User: The target is the toluene tolerance protein from a Moraxellaceae bacterium.

Target sequence: MSDMLASDGNCLRLSGAITYDNADAVCADGIAVLEQAATAVVVDLTGLTSASSLTVAVLLRWARTAAARGYQLQLTNVPERCRAIARVSGLAEALPEV

Starting nanobody, numbered sequentially: QVQLQESGGGLVQAGGSLTLSCAVSGLTDSIKGMGWFRQAPGKEREFVAAILWSSGLPYYTDSVKGRFTISRDNAKNTVFLQMNSLKPEDTAVYYCAAARTRYLSSLLKEETYDYWGQGTQVTVSS

The two are predicted to dock like this:
């Protein structure tokens, strides 16, 4: 089983599926990365194979972590379903795409 | 069965640098993360740094962040700890450890690690 998070410069790549079984651990790992980051981080979702409210909840927690460190978390390659969920939940501005 | 062997410890002046190595041997297929811990005289063993084996994603305790770098060479099954700008407070026995968890956040905890090295002494003189 490969790691779900990888770093490439200032980019945090999330791959695989976020499930009820792994969501807390994946969330905590992203928080740890964001707290260690020297510069603003962009989250790349190209490898993400799940798109649910659980996925959006994890991203929102990461966004709050980034905001606490003084920058706005940005996303790239957002799955259409994640974008749709964020929009209908009123969270689109909290999860800006680049 | 997994064996860990640290090397690279020694005596160094404050402000100096050392590189620790940890060679991993045996049945290593299940190893997903590696960590460094240290124990100063009269103190409890404390977390220093961890790295996910596959992605290379690292994490550091606050007191070493910016001065220490953890890295790995997957081809040689070796983990390194580059220690720069050493301070007398860094004096300790340094232990390498290996874990089966693929989650970085779990690697901060001593109890997560299944395999431990014997330790190598690092002494930083003022």
């Amino acid at each position: 089983m490969s790691d779900m998070l990888a770093s490439d410069g200032n980019c945090l790549r999330l791959s695989g599926a976020i499930t009820y079984d792994n969501a807390d651990a994946v969330c905590a790992d992203g928080i740890a990365v964001l707290e260690q980051a020297a510069t603003a981080v962009v989250v790349d979702l190209t490898g993400l194979t799940s798109a649910s409210s659980l996925t959006v909840a994890v991203l929102l927690r990461w966004a709050r972590t980034a905001a606490a460190r003084g920058y706005q978390l940005q996303l790239t390659n957002v799955p259409e379903r994640c974008r749709a969920i964020a929009r209908v939940s009123g969270l689109a501005e909290a999860l800006p795409e680049v | 069965q997994v064996q860990l062997q640290e090397s690279g410890g020694g005596l160094v002046q404050a402000g100096g640098s050392l590189t620790l190595s940890c060679a991993v041997s045996g049945l290593t297929d299940s190893i997903k993360g590696m960590g460094w811990f240290r124990q100063a005289p009269g103190k409890e063993r404390e977390f220093v740094a961890a790295i996910l084996w596959s992605s290379g994603l690292p994490y550091y305790t606050d007191s070493v962040k910016g001065r220490f770098t953890i890295s790995r060479d997957n081809a040689k099954n070796t983990v390194f700890l580059q220690m720069n700008s050493l301070k007398p407070e860094d004096t300790a026995v340094y232990y390498c450890a290996a874990a089966r968890t693929r989650y970085l956040s779990s690697l901060l905890k001593e109890e997560t690690y299944d395999y431990w090295g014997q330790g190598t002494q690092v002494t930083v003189s003022s």

Expert: All structures and binding outcomes discussed here come from computation, not measurement.

User: What does S to D at position 105 of the binder do?

Expert: Predicted affinity is much lower. In the parent, the best design so far, this CDR3 serine lies against target A28 and hydrogen-bonds to target D29 through both backbone and side chain. The variant cannot be placed reliably, plausibly because the new carboxylate repels D29.

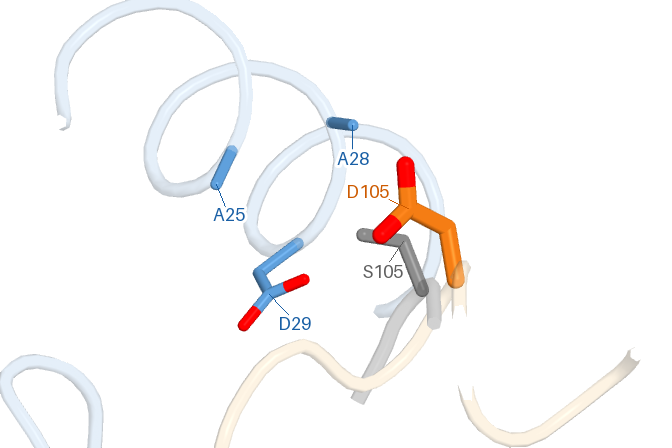
S to D at 105, overlaid on the parent's pose near target A25, A28 and D29, with the old side chain gray, the new orange and target residues blue. Here and below, any dashes link polar atoms that lie close in one sampled model; the text goes by what most predictions agree on, which may be fewer bonds.

User: And L to F at position 57?

Expert: The swap is computed to be strongly unfavorable. This CDR2 leucine nestles against target L5, S7 and V33. With phenylalanine the binding mode becomes uncertain, suggesting that a rigid ring fits this largely hydrophobic patch poorly.

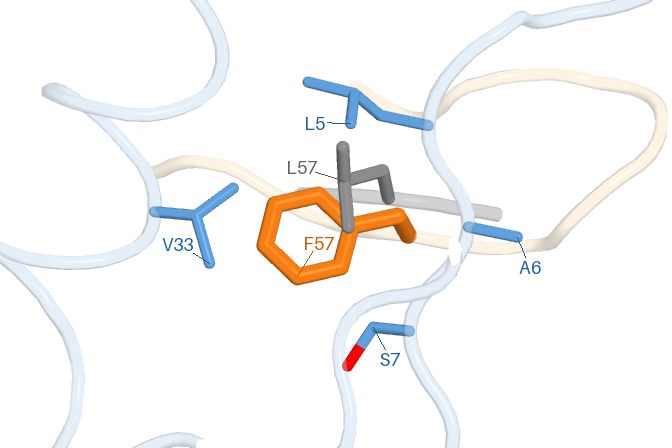
L to F at 57, with target L5, A6, S7 and V33.

User: What about Y to F at position 103?

Expert: This is a far poorer predicted binder. The CDR3 tyrosine rests on target A25 and D29, while the variant finds no dependable placement. Only a hydroxyl is removed, so its bulk or polarity may matter, although it makes no identified hydrogen bond to the target.

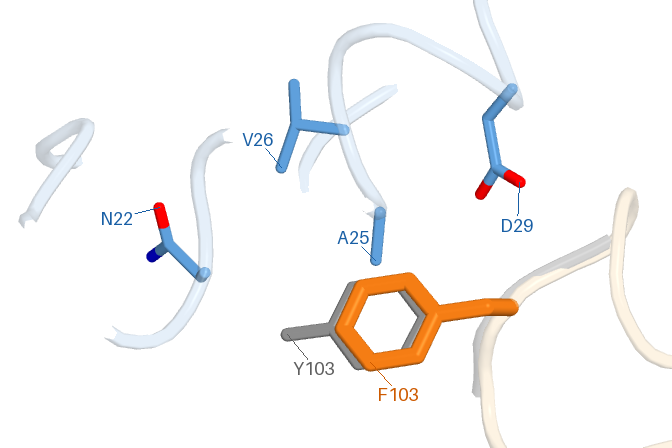
Y to F at 103, with target N22, A25, V26 and D29.

User: How about M to T at position 34, L to S at 52 and S to A at 105?

Expert: Together they are predicted to be deleterious. Binder M34 has no consistent target contact, L52 touches target D3, and alanine removes the hydroxyl that S105 offers target D29. The variant's pose is uncertain, and no single swap can be blamed.

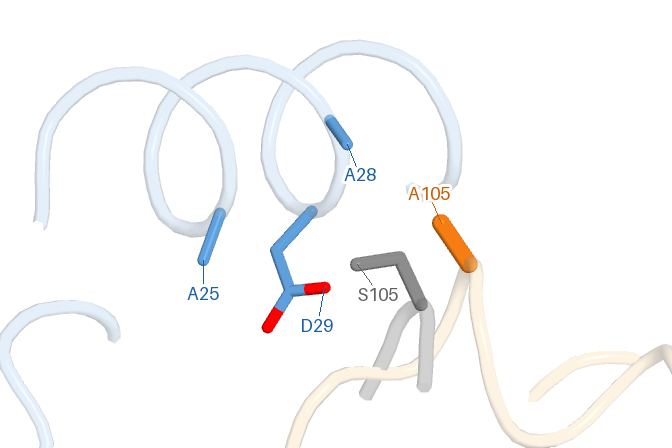
S to A at 105, with target A25, A28 and D29.

User: Suppose we swap S to R at position 55, L to M at 57 and Y to L at 59?

Expert: Predicted affinity is sharply lower. In the parent, S55 hydrogen-bonds to target D3 and the backbone of target L5, L57 covers the hydrophobic patch, and Y59 leans on target A32 and Q36. Changing all these CDR2 contacts at once leaves no convincing complex.

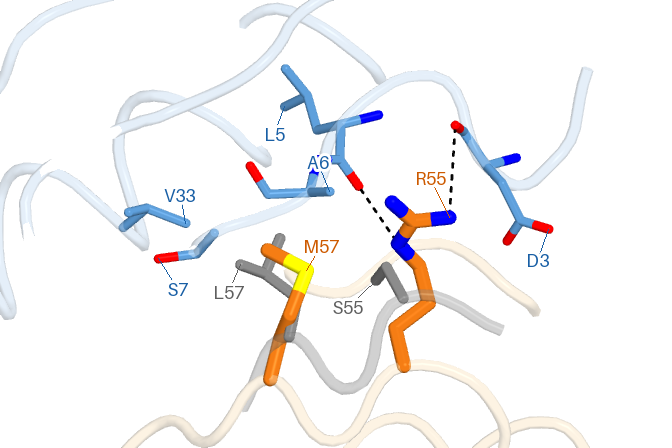
S to R at 55 and L to M at 57, with target D3, L5, A6, S7 and V33.

User: What of S to A at position 54, Y to Q at 59 and S to A at 105?

Expert: The set is computed to be very unfavorable. Binder S54 only grazes target D3, but the other swaps remove a ring from beside target A32 and Q36 and a hydroxyl from beside D29. Without a reliable pose, their contributions cannot be separated.

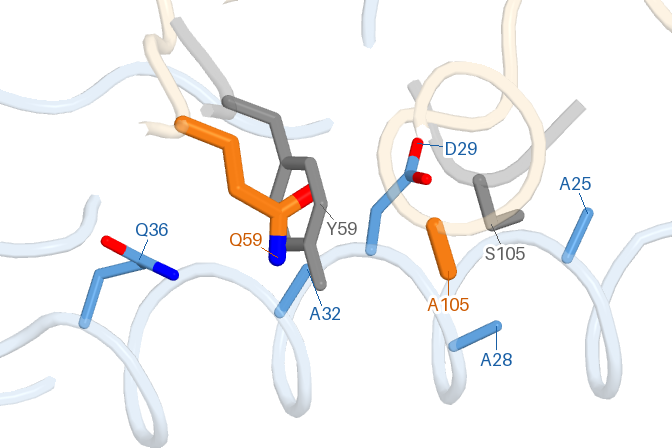
S to A at 105 and Y to Q at 59, with target A25, A28, D29, A32 and Q36.

User: And L to F at position 52, S to Y at 54 and L to Q at 57?

Expert: The variant is a much poorer predicted binder, with no settled position on the target. Large rings may crowd target D3, while a polar amide may suit target L5 and V33 less well than leucine does.

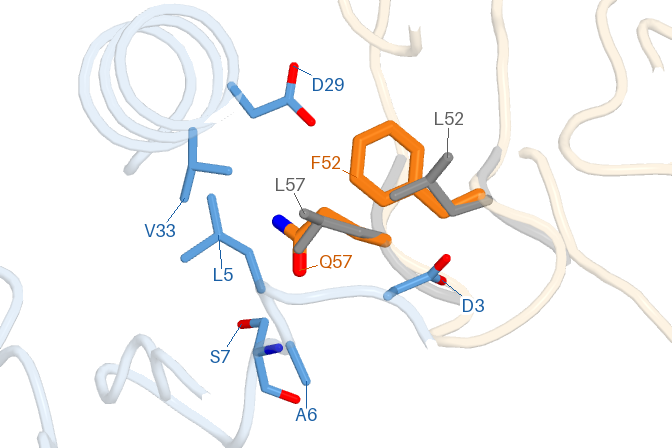
L to Q at 57 and L to F at 52, overlaid on the parent's pose near target D3, L5, A6, S7, D29 and V33.

User: What happens with L to Y at position 52, S to A at 54 and S to N at 55?

Expert: These are predicted to be highly deleterious. All three parent residues border target D3, and the variant's docking is uncertain. Disturbing the short hydrogen-bonding reach of binder S55 is one possible cause, but this variant does not isolate it.

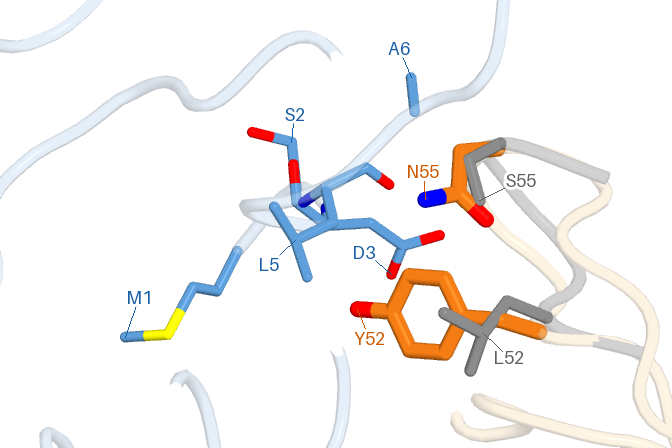
S to N at 55 and L to Y at 52, overlaid on the parent's pose near target M1, S2, D3, L5 and A6.

User: What does Y to W at position 103 give?

Expert: Predicted affinity is higher, and this variant becomes the parent. Tryptophan keeps tyrosine's contacts with target A25 and D29 and extends to N22 and V26. Elsewhere, binder K65 gains contact with target Q36. The broader ring probably covers more of the helix while retaining a polar group, which phenylalanine lacks.

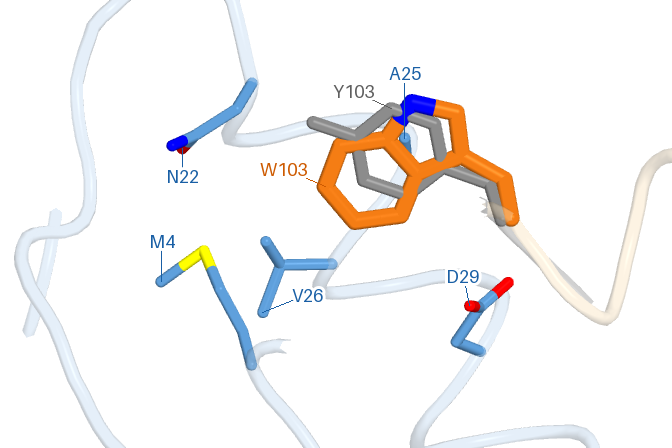
Y to W at 103, with target M4, N22, A25, V26 and D29.

User: And W to R at position 103?

Expert: That is computed to be strongly unfavorable, and the model no longer places the binder with confidence. Arginine could in principle pair with target D29, but a flexible charged chain apparently cannot replace the broad ring spanning target N22, A25, V26 and D29.

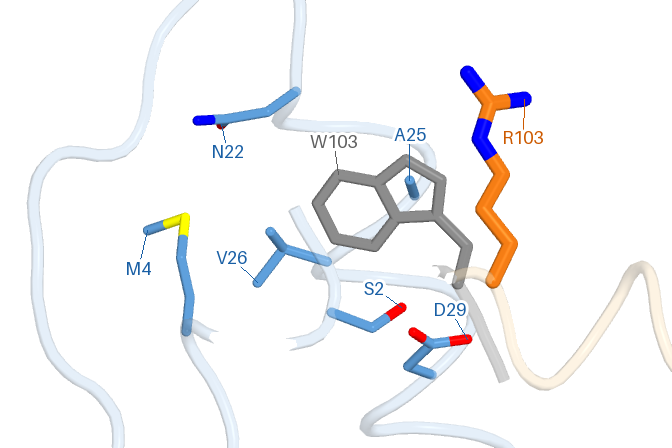
W to R at 103, with target S2, M4, N22, A25, V26 and D29.

User: How about S to N at position 54, Y to F at 59 and S to W at 105?

Expert: Predicted affinity is far lower, with no trustworthy pose. Tryptophan may be too large for serine's place against target A28 and D29, although the swaps beside target D3 and Q36 could also contribute.

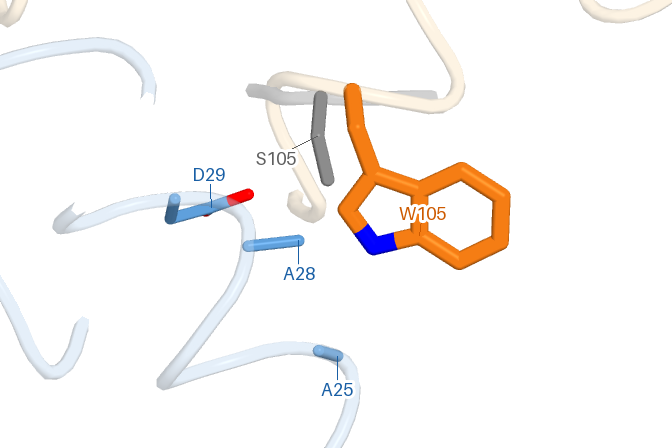
S to W at 105, overlaid on the parent's pose near target A25, A28 and D29.

User: What about P to T at position 58 and S to R at 106?

Expert: This is a better predicted binder, and both swaps carry forward. Neither old residue contacts the target consistently, and the new T58 and R106 only brush target Q36 and A25, respectively. Binder Y59 gains a hydrogen bond to target E35, while binder L52 loses contact with target D3. A subtle repositioning may explain the gain, but neither swap can take the credit alone.

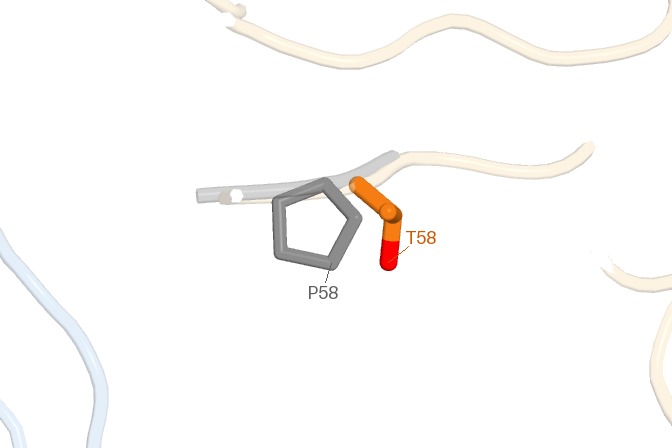
P to T at 58, with no target residue near enough to draw.

User: And R to E at position 100?

Expert: The swap is predicted to be neutral, so the parent stays. Neither side chain at this CDR3 position makes lasting contact with the target, which probably explains why reversing the charge matters so little.

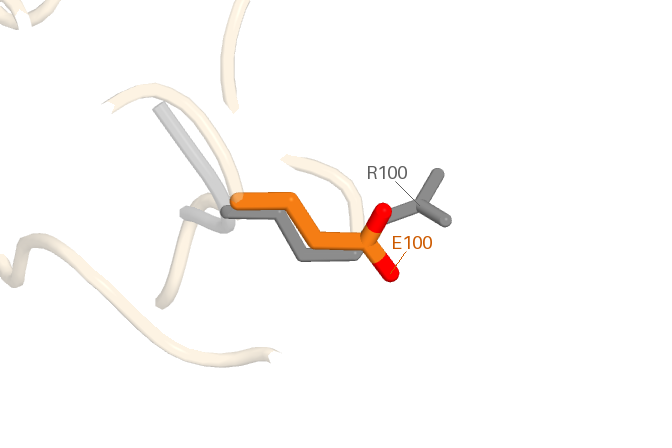
R to E at 100, with no target residue within drawing range.

User: What of S to A at position 54, S to H at 55 and R to S at 102?

Expert: They are predicted to be strongly deleterious. Binder position 54 still just skims target D3. H55 keeps touching target D3 and A6 but loses the backbone hydrogen bond to D3. Binder R102 lies along target M1 and S2 and hydrogen-bonds to the S2 backbone, whereas serine hardly reaches target S2 and D29. A looser hold on the target's N-terminus is the likely cost.

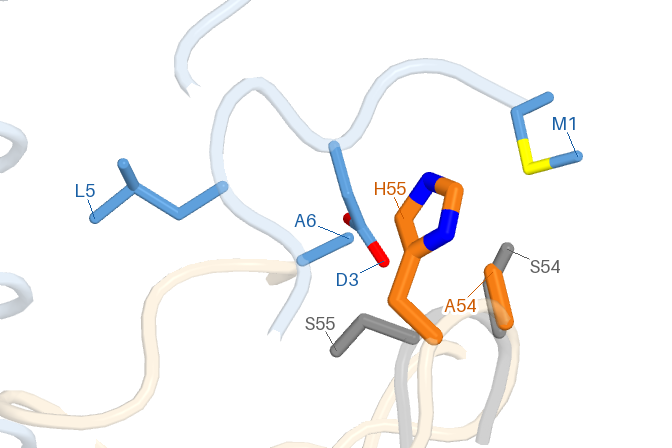
S to H at 55 and S to A at 54, with target M1, D3, L5 and A6.

User: Suppose we swap W to R at position 53, R to E at 100 and S to A at 105?

Expert: The combination is computed to be favorable and becomes the parent. Positions 53 and 100 have no regular target contact before or after. A105 keeps the contact with target A28 and the backbone hydrogen bond to D29, so serine's side-chain bond is dispensable here. Binder S55 loses contact with target A6, and binder K65 is no longer close to the like-charged target R69. Less repulsion may help, but the contacts do not reveal which swap is responsible.

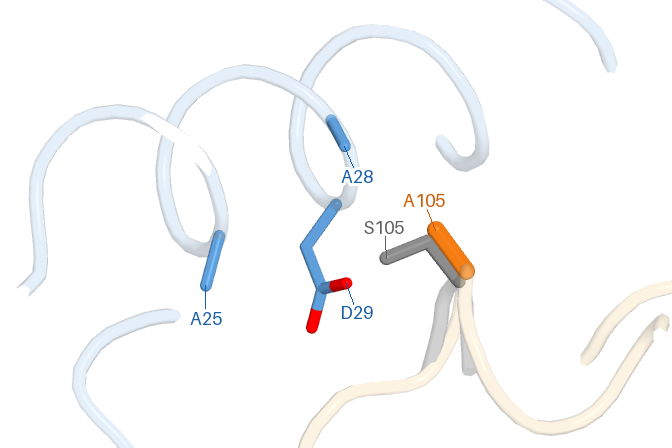
S to A at 105, with target A25, A28 and D29.

User: How about S to Y at position 55, Y to P at 59 and W to H at 103?

Expert: This variant is a far poorer predicted binder, with no credible docking. It replaces the serine bonded to target D3, the tyrosine bonded to target E35 and the large ring over target A25 and V26. Any of these losses could matter.

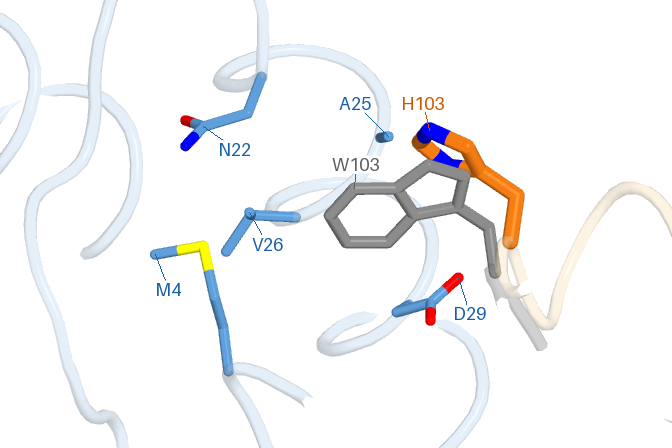
W to H at 103, overlaid on the parent's pose near target M4, N22, A25, V26 and D29.

User: And A to V at position 105?

Expert: Predicted affinity is lower. Valine preserves the contact with target A28 and the backbone bond to D29, but binder Y59 loses its hydrogen bond to target E35. The branched side chain may nudge the binder away from the helix.

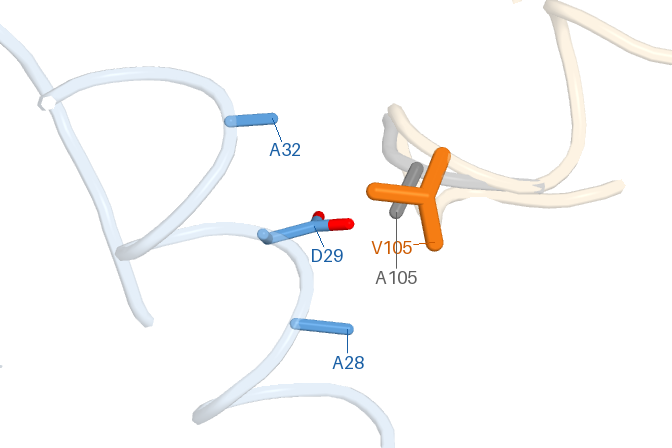
A to V at 105, with target A28, D29 and A32.

User: Which design is best overall, and what does this target want?

Expert: The best has R53, T58, E100, W103, A105 and R106. Its predicted affinity is much higher than the starting design's, and its interface is modelled with confidence.

Final sequence: QVQLQESGGGLVQAGGSLTLSCAVSGLTDSIKGMGWFRQAPGKEREFVAAILRSSGLTYYTDSVKGRFTISRDNAKNTVFLQMNSLKPEDTAVYYCAAAETRWLARLLKEETYDYWGQGTQVTVSS

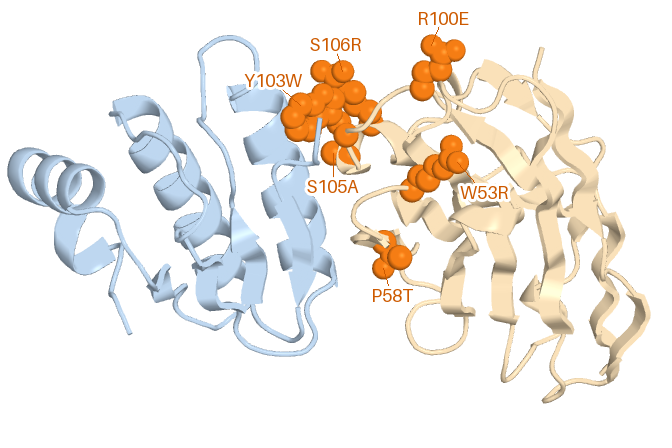
The final complex, with the target pale blue, the binder pale orange and side chains that differ from the start as orange spheres.

The predictions favor a binder that holds both the target's N-terminus and the helix around D29. At the N-terminus, a small polar S55 hydrogen-bonds to target D3, and a long, positive R102 touches target M1 and forms a salt bridge with D3. Aliphatic L57 covers target L5, A6, S7 and V33.

Along the helix, binder Y59 lies against target A32 and Q36 and hydrogen-bonds to E35, while the backbone of binder Y60 bonds to Q36. The evidence for keeping S55, Y59 and R102 comes from contacts and combined swaps only. Position 103 is best served by tryptophan's broad ring across target N22, A25, V26 and D29. Position 105 suits a small, uncharged residue, with the backbones of binder 104 and 105 bonding to target D29.

The predictions argue against phenylalanine at 57, phenylalanine or arginine at 103, and acidic or bulkier side chains at 105.